# Refining a minibinder against a DUF2093 domain-containing protein

The starting design is an 84-residue minibinder that lays its β-strands against a DUF2093 domain-containing protein. All structures and outcomes described here are computed predictions, and none has been tested in the laboratory.

Target sequence: MNMHTPSPLPGQAIIHYGDGDYTLMRPGKFVICAVSGKQIPLEALKYWDPRTQEAYAGPEEATQAWKRRNP

Starting binder sequence: SYLTIEEAIIMNESIEIDENGEPYIRLQFILLINGKYADFYLYLREDGKEYRRFEYDASPDLIITDEEVEEIAKALLEFVQANQ

Co-folded model of the target and the binder:
């Protein structure tokens, strides 16, 4: 429900992340990095986790998230 | 002089189909080399024993020779095979 979950920002895409690719569920220009909270333009989106449905702004953030899942 | 691979993780692994309908395995690695990050991609034959090709995208200040890139690709292939 929108009262308990933030609504997408204007321009924020909704993506389903797969193994090696992703599917755009709602058009938009960016997604939010799960680690840093920064906006990631879709043209710069290179890192995500299909299991958690998280996107990451850069390799540092992706590595940090990976290490948390693989101690 | 020498490159040190400080960290290597497999970010993504997928089985994909080329233009001729032949399957291949695509691996995306994130490497930390001499304190700098690089994306490295291996495209393996379907049996996973040889790579068809590789690609990389490194930080601008990380200088890697063509010979070093090929050595990295071989080392990553050995790493994948050892963890099967």
């Amino acid at each position: 429900m929108n009262m308990h979950t933030p609504s997408p920002l204007p321009g924020q895409a909704i993506i389903h992340y797969g193994d090696g690719d992703y599917t755009l569920m709602r058009p938009g220009k960016f997604v939010i990095c799960a680690v840093s909270g920064k906006q990631i333009p879709l043209e710069a989106l290179k890192y995500w986790d299909p299991r958690t449905q998280e996107a990451y702004a850069g390799p540092e953030e992706a590595t940090q998230a990976w290490k948390r899942r693989n101690p | 002089s020498y490159l040190t691979i400080e960290e290597a993780i497999i970010m993504n692994e997928s089985i994909e189909i080329d233009e001729n309908g032949e399957p291949y395995i695509r691996l995306q690695f994130i490497l930390l080399i001499n304190g700098k990050y690089a994306d490295f991609y291996l495209y393996l034959r379907e049996d996973g024993k040889e790579y068809r090709r590789f690609e990389y995208d490194a930080s601008p200040d990380l200088i890697i020779t063509d010979e070093e890139v090929e050595e990295i690709a071989k080392a990553l292939l050995e790493f994948v095979q050892a963890n099967q």

The binder's first strand runs across the site. Its E7 forms a salt bridge with target K67, I9 rests on target T63 and W66, and M11 lies against target Y47. Further along, N12 hydrogen-bonds to the target backbone at G20 and W48, and S14 meets target D19.

From the second strand, Q28 hydrogen-bonds to the backbone of target K46, and I30 covers target Y47 and P59. On the third, Y37 leans on target P59 and E60, while D39 touches and hydrogen-bonds to target Y47. Both D39 and the fourth strand's D57 form salt bridges with target K46.

Each trial changes the binder and is compared with the template, the best design so far.

## Trial 1: I9→A/R26→I

With I9→A/R26→I, the design is predicted to bind much more weakly, so the template stays. Binder I9 rests on target T63 and W66, whereas R26 only grazes target G20. The variant has no reliable pose to inspect. Alanine is probably too short to cover the surface that isoleucine does, although the two changes cannot be judged separately.

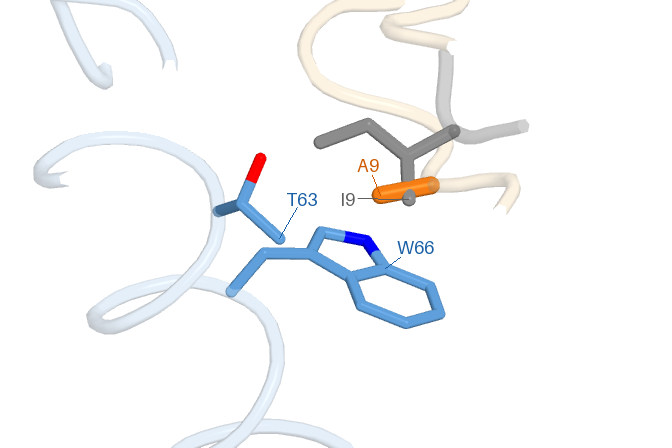
I9→A beside target T63 and W66, with the old side chain in gray, the new one in orange and target residues in blue. Dashes in these pictures mark polar contacts in a single prediction; the text counts only contacts that most of the models share.

## Trial 2: M11→Y/E13→Q

M11→Y/E13→Q reduces predicted binding and is dropped. In the template, M11 lies against target Y47 and E13 hardly reaches target D19. The variant cannot be placed with confidence. A rigid tyrosine ring may fit poorly where flexible methionine can adapt, but removing the charge at position 13 could also contribute.

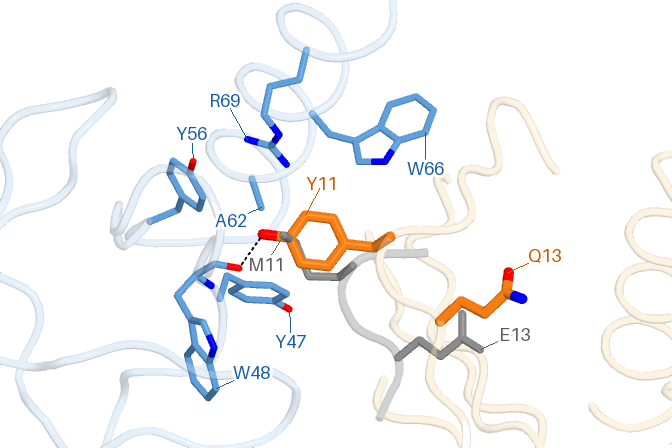
M11→Y/E13→Q with target Y47, W48, Y56, A62, W66 and R69.

## Trial 3: S14→Y

The single change S14→Y is predicted to weaken binding and is not kept. Serine touches target D19, and tyrosine extends that contact to G20, but binder N12 loses its hydrogen bond to the G20 backbone. The ring may crowd this target loop, showing how added surface can come at a neighbor's expense.

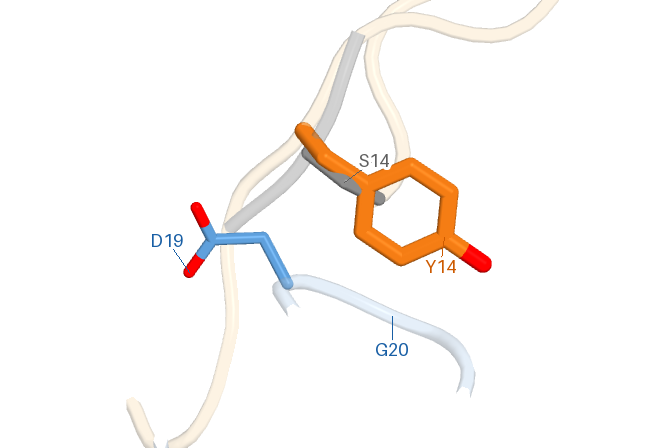
S14→Y beside target D19 and G20.

## Trial 4: N12→R/Y37→W

N12→R/Y37→W improves predicted binding and becomes the template. Asparagine's hydrogen bonds to the target backbone at G20 and W48 give way to arginine's at D19 and K46, and the longer side chain also lies along target W48 and P50. Tryptophan keeps tyrosine's contacts with target P59 and E60 and reaches T63 as well. Meanwhile, binder M11 shifts from target Y47 to D49.

Arginine combines hydrogen-bond donors with a long stem that can pack, and tryptophan offers the target helix a broader face. Either or both could explain the gain.

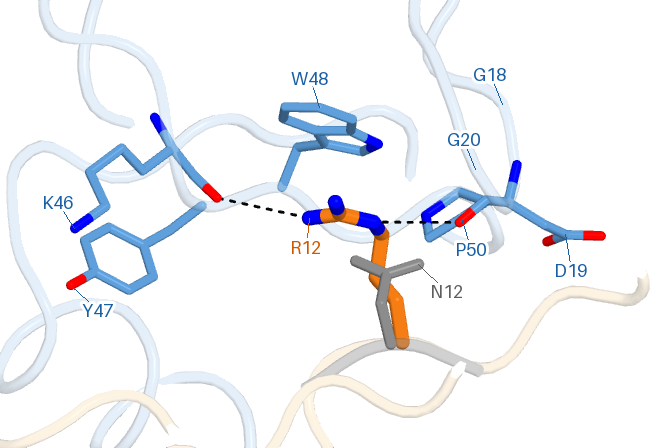
N12→R among target G18 to G20, K46 to W48, and P50.

## Trial 5: I9→F/R12→F

Predicted binding falls sharply with I9→F/R12→F, and the template is retained. Binder I9 covers target T63 and W66, while R12 bonds to the target backbone and rests on W48 and P50. No dependable pose emerges for the variant. Phenylalanine cannot supply arginine's hydrogen bonds and may be too bulky at position 9, so both changes are suspects.

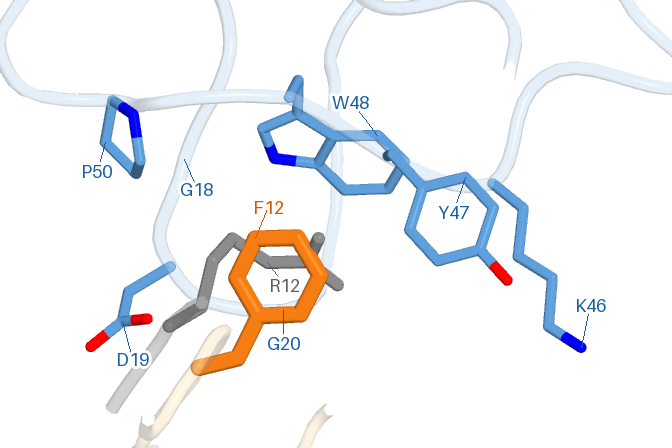
R12→F with nearby target residues, including D19, K46, W48 and P50.

## Trial 6: I9→W/I30→Q

The I9→W/I30→Q variant is predicted to bind far more weakly and is set aside. The template's isoleucines supply nonpolar packing, I9 against target T63 and W66 and I30 against target Y47 and P59. The variant's placement is uncertain. Plausibly, tryptophan overfills the first site, or glutamine puts a polar amide on a surface better suited to hydrocarbon.

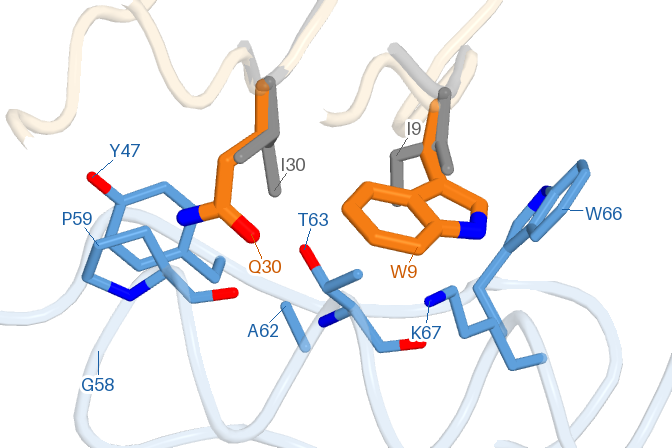
I9→W/I30→Q laid onto the earlier design's pose, near target Y47, P59, T63 and W66.

## Trial 7: M11→L

With M11→L alone, the design is predicted to bind more tightly and becomes the template. Where methionine touches target D49, leucine settles against target Y47 and A62. Binder E7 also gains packing against target K67. Leucine is similar in size to methionine but branched and less flexible, which seems to suit this nonpolar space between the target's strand and helix.

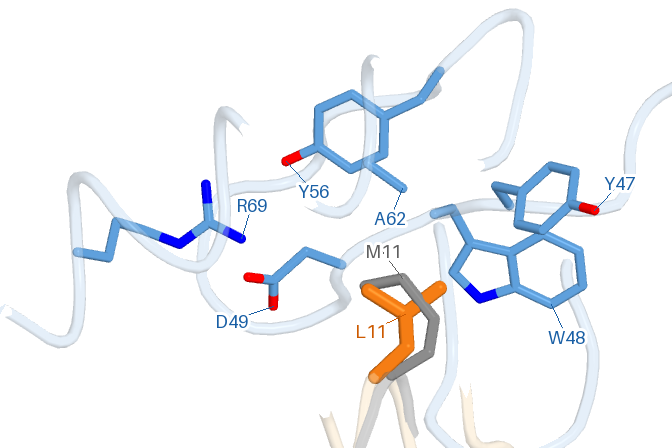
M11→L with target Y47, W48, D49, Y56, A62 and R69.

## Trial 8: R12→F/D57→E

R12→F/D57→E greatly reduces predicted binding, and neither change is kept. Phenylalanine touches target D19, G20, W48 and P50 but lacks arginine's hydrogen bond to the D19 backbone. Glutamate preserves the salt bridge with target K46. Elsewhere, binder L11 loses contact with target A62, and Q28 loses its bond to the target K46 backbone.

Packing may be a poor substitute for these hydrogen bonds, though the longer acid could also disturb the fit around K46.

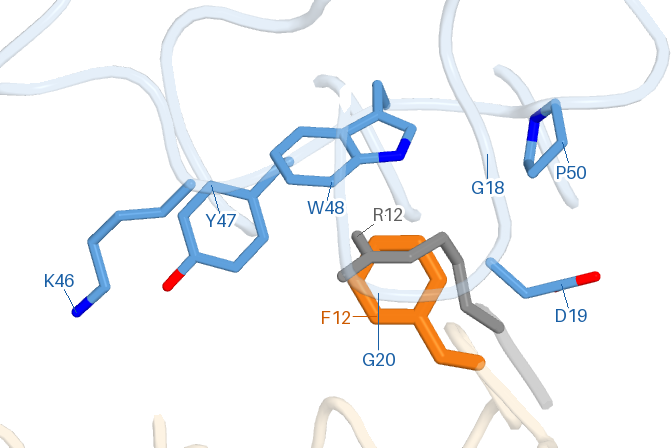
R12→F beside target residues including D19, G20, W48 and P50.

## Trial 9: V69→A/A75→Q

Predicted binding improves with V69→A/A75→Q, and both changes enter the template. These positions lie in the binder's helix and make no steady target contact before or after. At the interface, binder E7 loses its packing on target K67 but keeps the salt bridge. The contacts do not explain the gain.

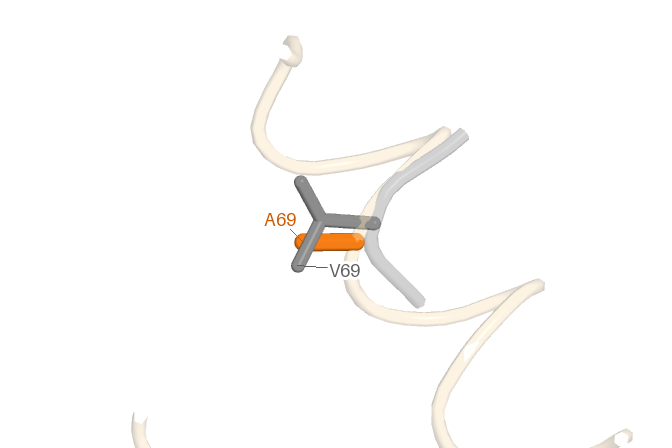
V69→A, with no target residue close enough to draw.

## Trial 10: D61→N

D61→N leaves predicted binding essentially unchanged and is not adopted. It removes a negative charge from a binder loop while preserving the side chain's size. Neither residue holds a lasting contact with the target, so this charge appears to matter little.

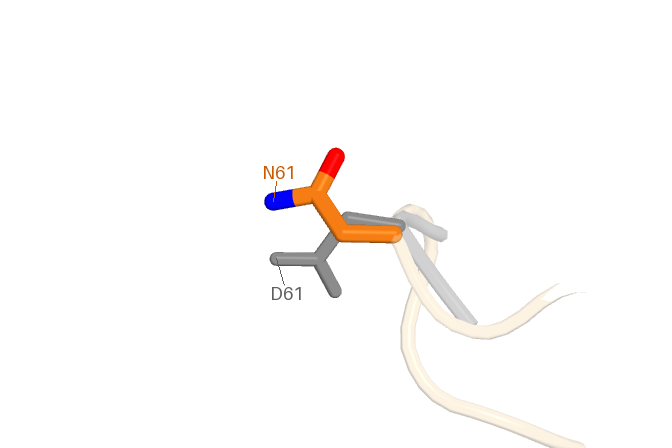
D61→N, with no target residue within drawing range.

## Trial 11: S14→T/W37→R

S14→T/W37→R is predicted to bind much more weakly, and the template stands. Binder S14 touches target D19, and W37 spreads over target P59, E60 and T63. The variant finds no convincing pose. Although arginine could in principle pair with E60, it gives up the broad aromatic surface. Threonine's extra methyl group may also crowd the target loop.

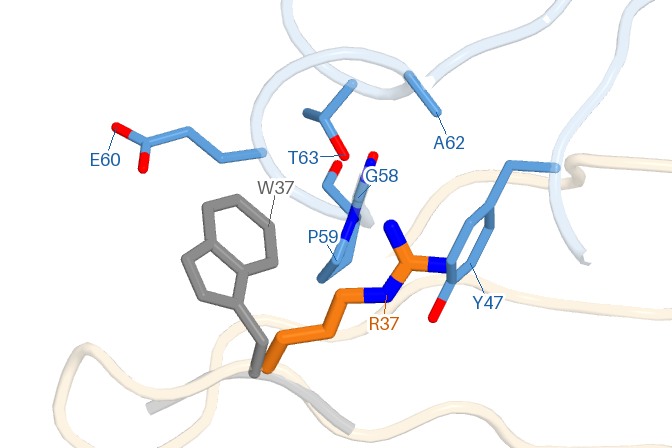
W37→R laid onto the earlier design's pose, near target P59, E60 and T63.

## Trial 12: I9→L

Predicted binding is reduced by I9→L, so isoleucine stays. Both side chains rest on target T63 and W66, and the contacts alone do not account for the difference. Because the two are isomers, shape is a likely factor: isoleucine branches closer to the backbone and generally favors β-strands more than leucine does.

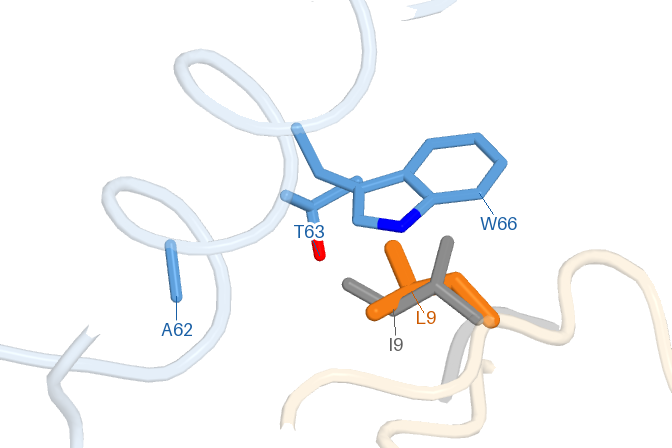
I9→L beside target A62, T63 and W66.

## Trial 13: Q81→N

After Q81→N, predicted binding is about the same, and the template keeps glutamine. The change shortens an amide side chain in the binder's helix. Neither version engages the target steadily, which is consistent with the lack of effect.

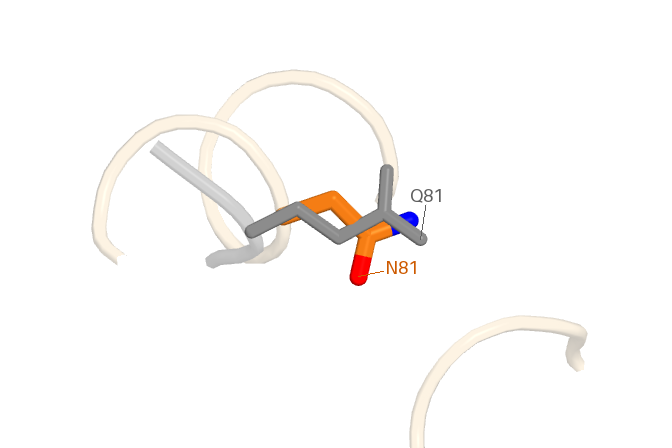
Q81→N, with no target residue near enough to show.

## Trial 14: A8→I/R12→N

The A8→I/R12→N design is predicted to bind more weakly and is discarded. Binder position 8 has no stable target contact in either form. At position 12, asparagine touches target D19 and bonds to the G20 backbone, but gives up arginine's D19 hydrogen bond and its packing on target W48 and P50. Shorter reach is a plausible cause, though an effect of I8 cannot be excluded.

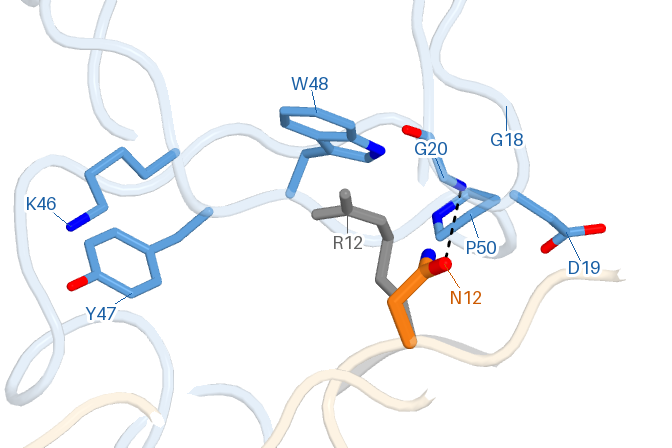
R12→N with target residues including D19, G20, W48 and P50.

## Trial 15: E16→S

E16→S makes no appreciable difference to predicted binding and is not carried forward. Glutamate, on the binder's first strand, only brushes target G20, and serine makes no steady contact. So marginal a touch probably contributes little.

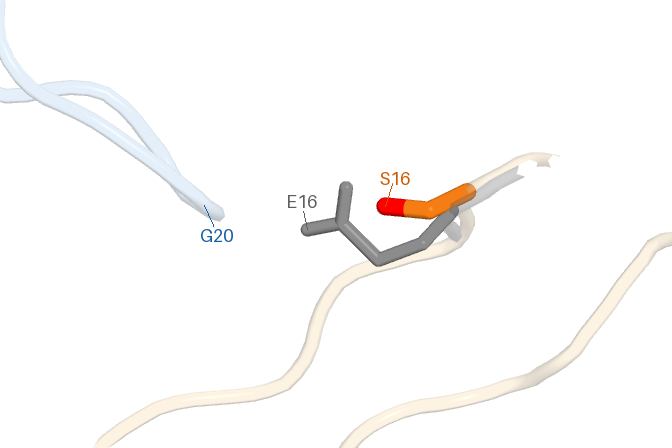
E16→S near target G20.

## Trial 16: E7→Y/D39→H

With E7→Y/D39→H, predicted binding is greatly reduced, so both acids stay. Binder E7 pairs with target K67, while D39 pairs with target K46 and hydrogen-bonds to Y47. The variant's pose is too uncertain to read. Neither replacement normally carries a negative charge, so lost salt bridges are a reasonable explanation, but the share of each change is unknown.

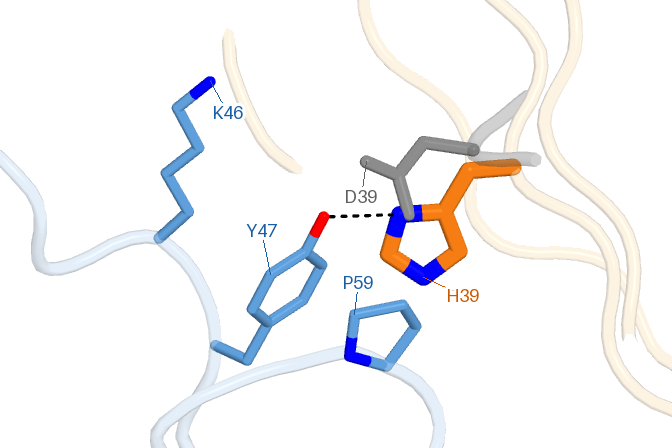
D39→H with target K46, Y47 and P59.

## Trial 17: L11→V

The L11→V variant is predicted to bind far more weakly, and leucine is retained. Leucine sits against target Y47 and A62, whereas valine merely skims target W48. The backbone hydrogen bond from binder I10 to target W66 also disappears.

Binder R12 gains packing on target D19, and W37 gains a hydrogen bond to target E60, but these evidently do not compensate. Valine seems too short to fill the space, which may unseat the neighboring backbone.

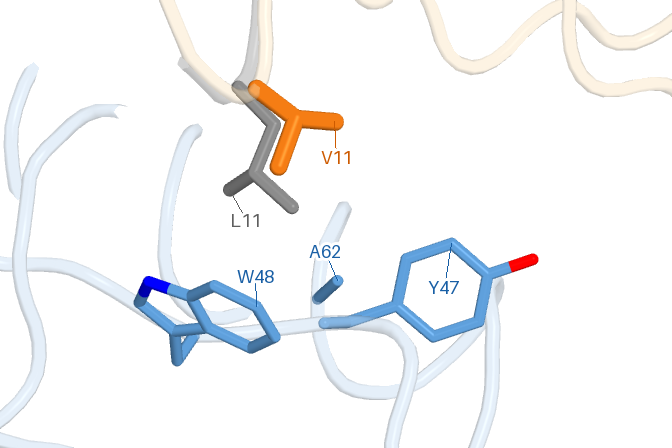
L11→V beside target Y47, W48 and A62.

## Trial 18: I10→K

Predicted binding is roughly unchanged by I10→K, and the template keeps isoleucine. Both residues hydrogen-bond to target W66 through their own backbone. That bond does not require a particular side chain, which probably explains why a charge is tolerated between two closely packed positions.

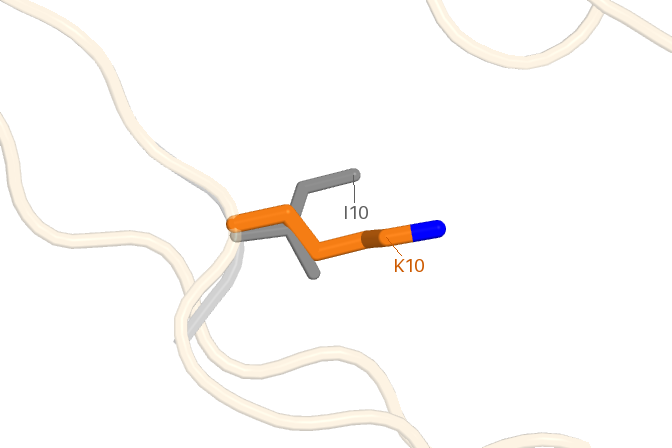
I10→K, with no target residue close enough to be included.

## Trial 19: R12→Q/W37→F

R12→Q/W37→F lowers predicted binding and is not kept. Glutamine still lies on target W48 and P50, but bonds to the target backbone at G20 and W48 instead of D19. Phenylalanine holds target P59 and E60 but falls short of T63. The smaller ring, the shifted hydrogen bonds or the lost positive charge could each contribute.

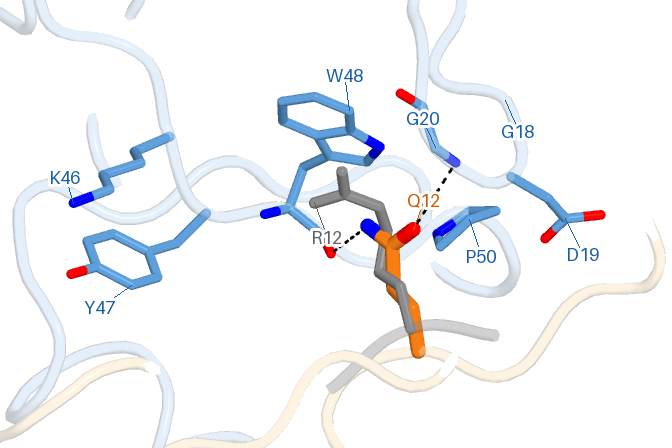
R12→Q among target residues including D19, G20, W48 and P50.

## The final design

The best design is the template from trial 9, carrying M11→L/N12→R/Y37→W/V69→A/A75→Q. It is predicted to bind much more tightly than the starting design, and its interface is modelled with confidence.

Final binder sequence: SYLTIEEAIILRESIEIDENGEPYIRLQFILLINGKWADFYLYLREDGKEYRRFEYDASPDLIITDEEAEEIAKQLLEFVQANQ

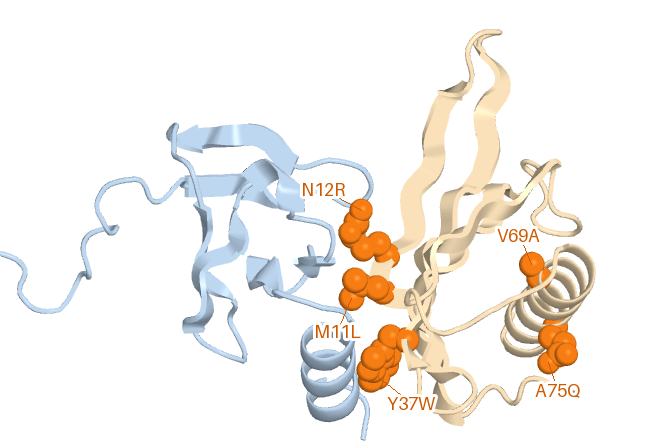
The final complex, with the target in pale blue, the binder in pale orange and side chains that differ from the start as orange spheres.

## What this target wants from a binder

The predictions favor a closely fitted nonpolar center. Single changes give the clearest evidence: binder position 11 prefers leucine to methionine or valine against target Y47 and A62, and position 9 prefers isoleucine to leucine against target T63 and W66. Binder I30 extends this surface over target Y47 and P59.

Around that center, they favor arginine at position 12, bonding to the target D19 backbone while lying on W48 and P50, and tryptophan at 37, spanning target P59, E60 and T63. The best design also keeps acids facing the target's lysines, E7 at K67 and D39 and D57 at K46. These preferences rest on paired changes and are less certain individually. Hydrogen bonds from binder Q28 to the target K46 backbone, and from the backbone of position 10 to target W66, complete the arrangement.

The predictions argue against shrinking position 11 or placing tyrosine at 14. Every variant with an aromatic ring at 9, 11 or 12 also fares worse, though each carries a second change. Positions 10, 16, 61 and 81 tolerate the substitutions tried, whereas at the nonpolar center even a conservative swap can reduce predicted binding.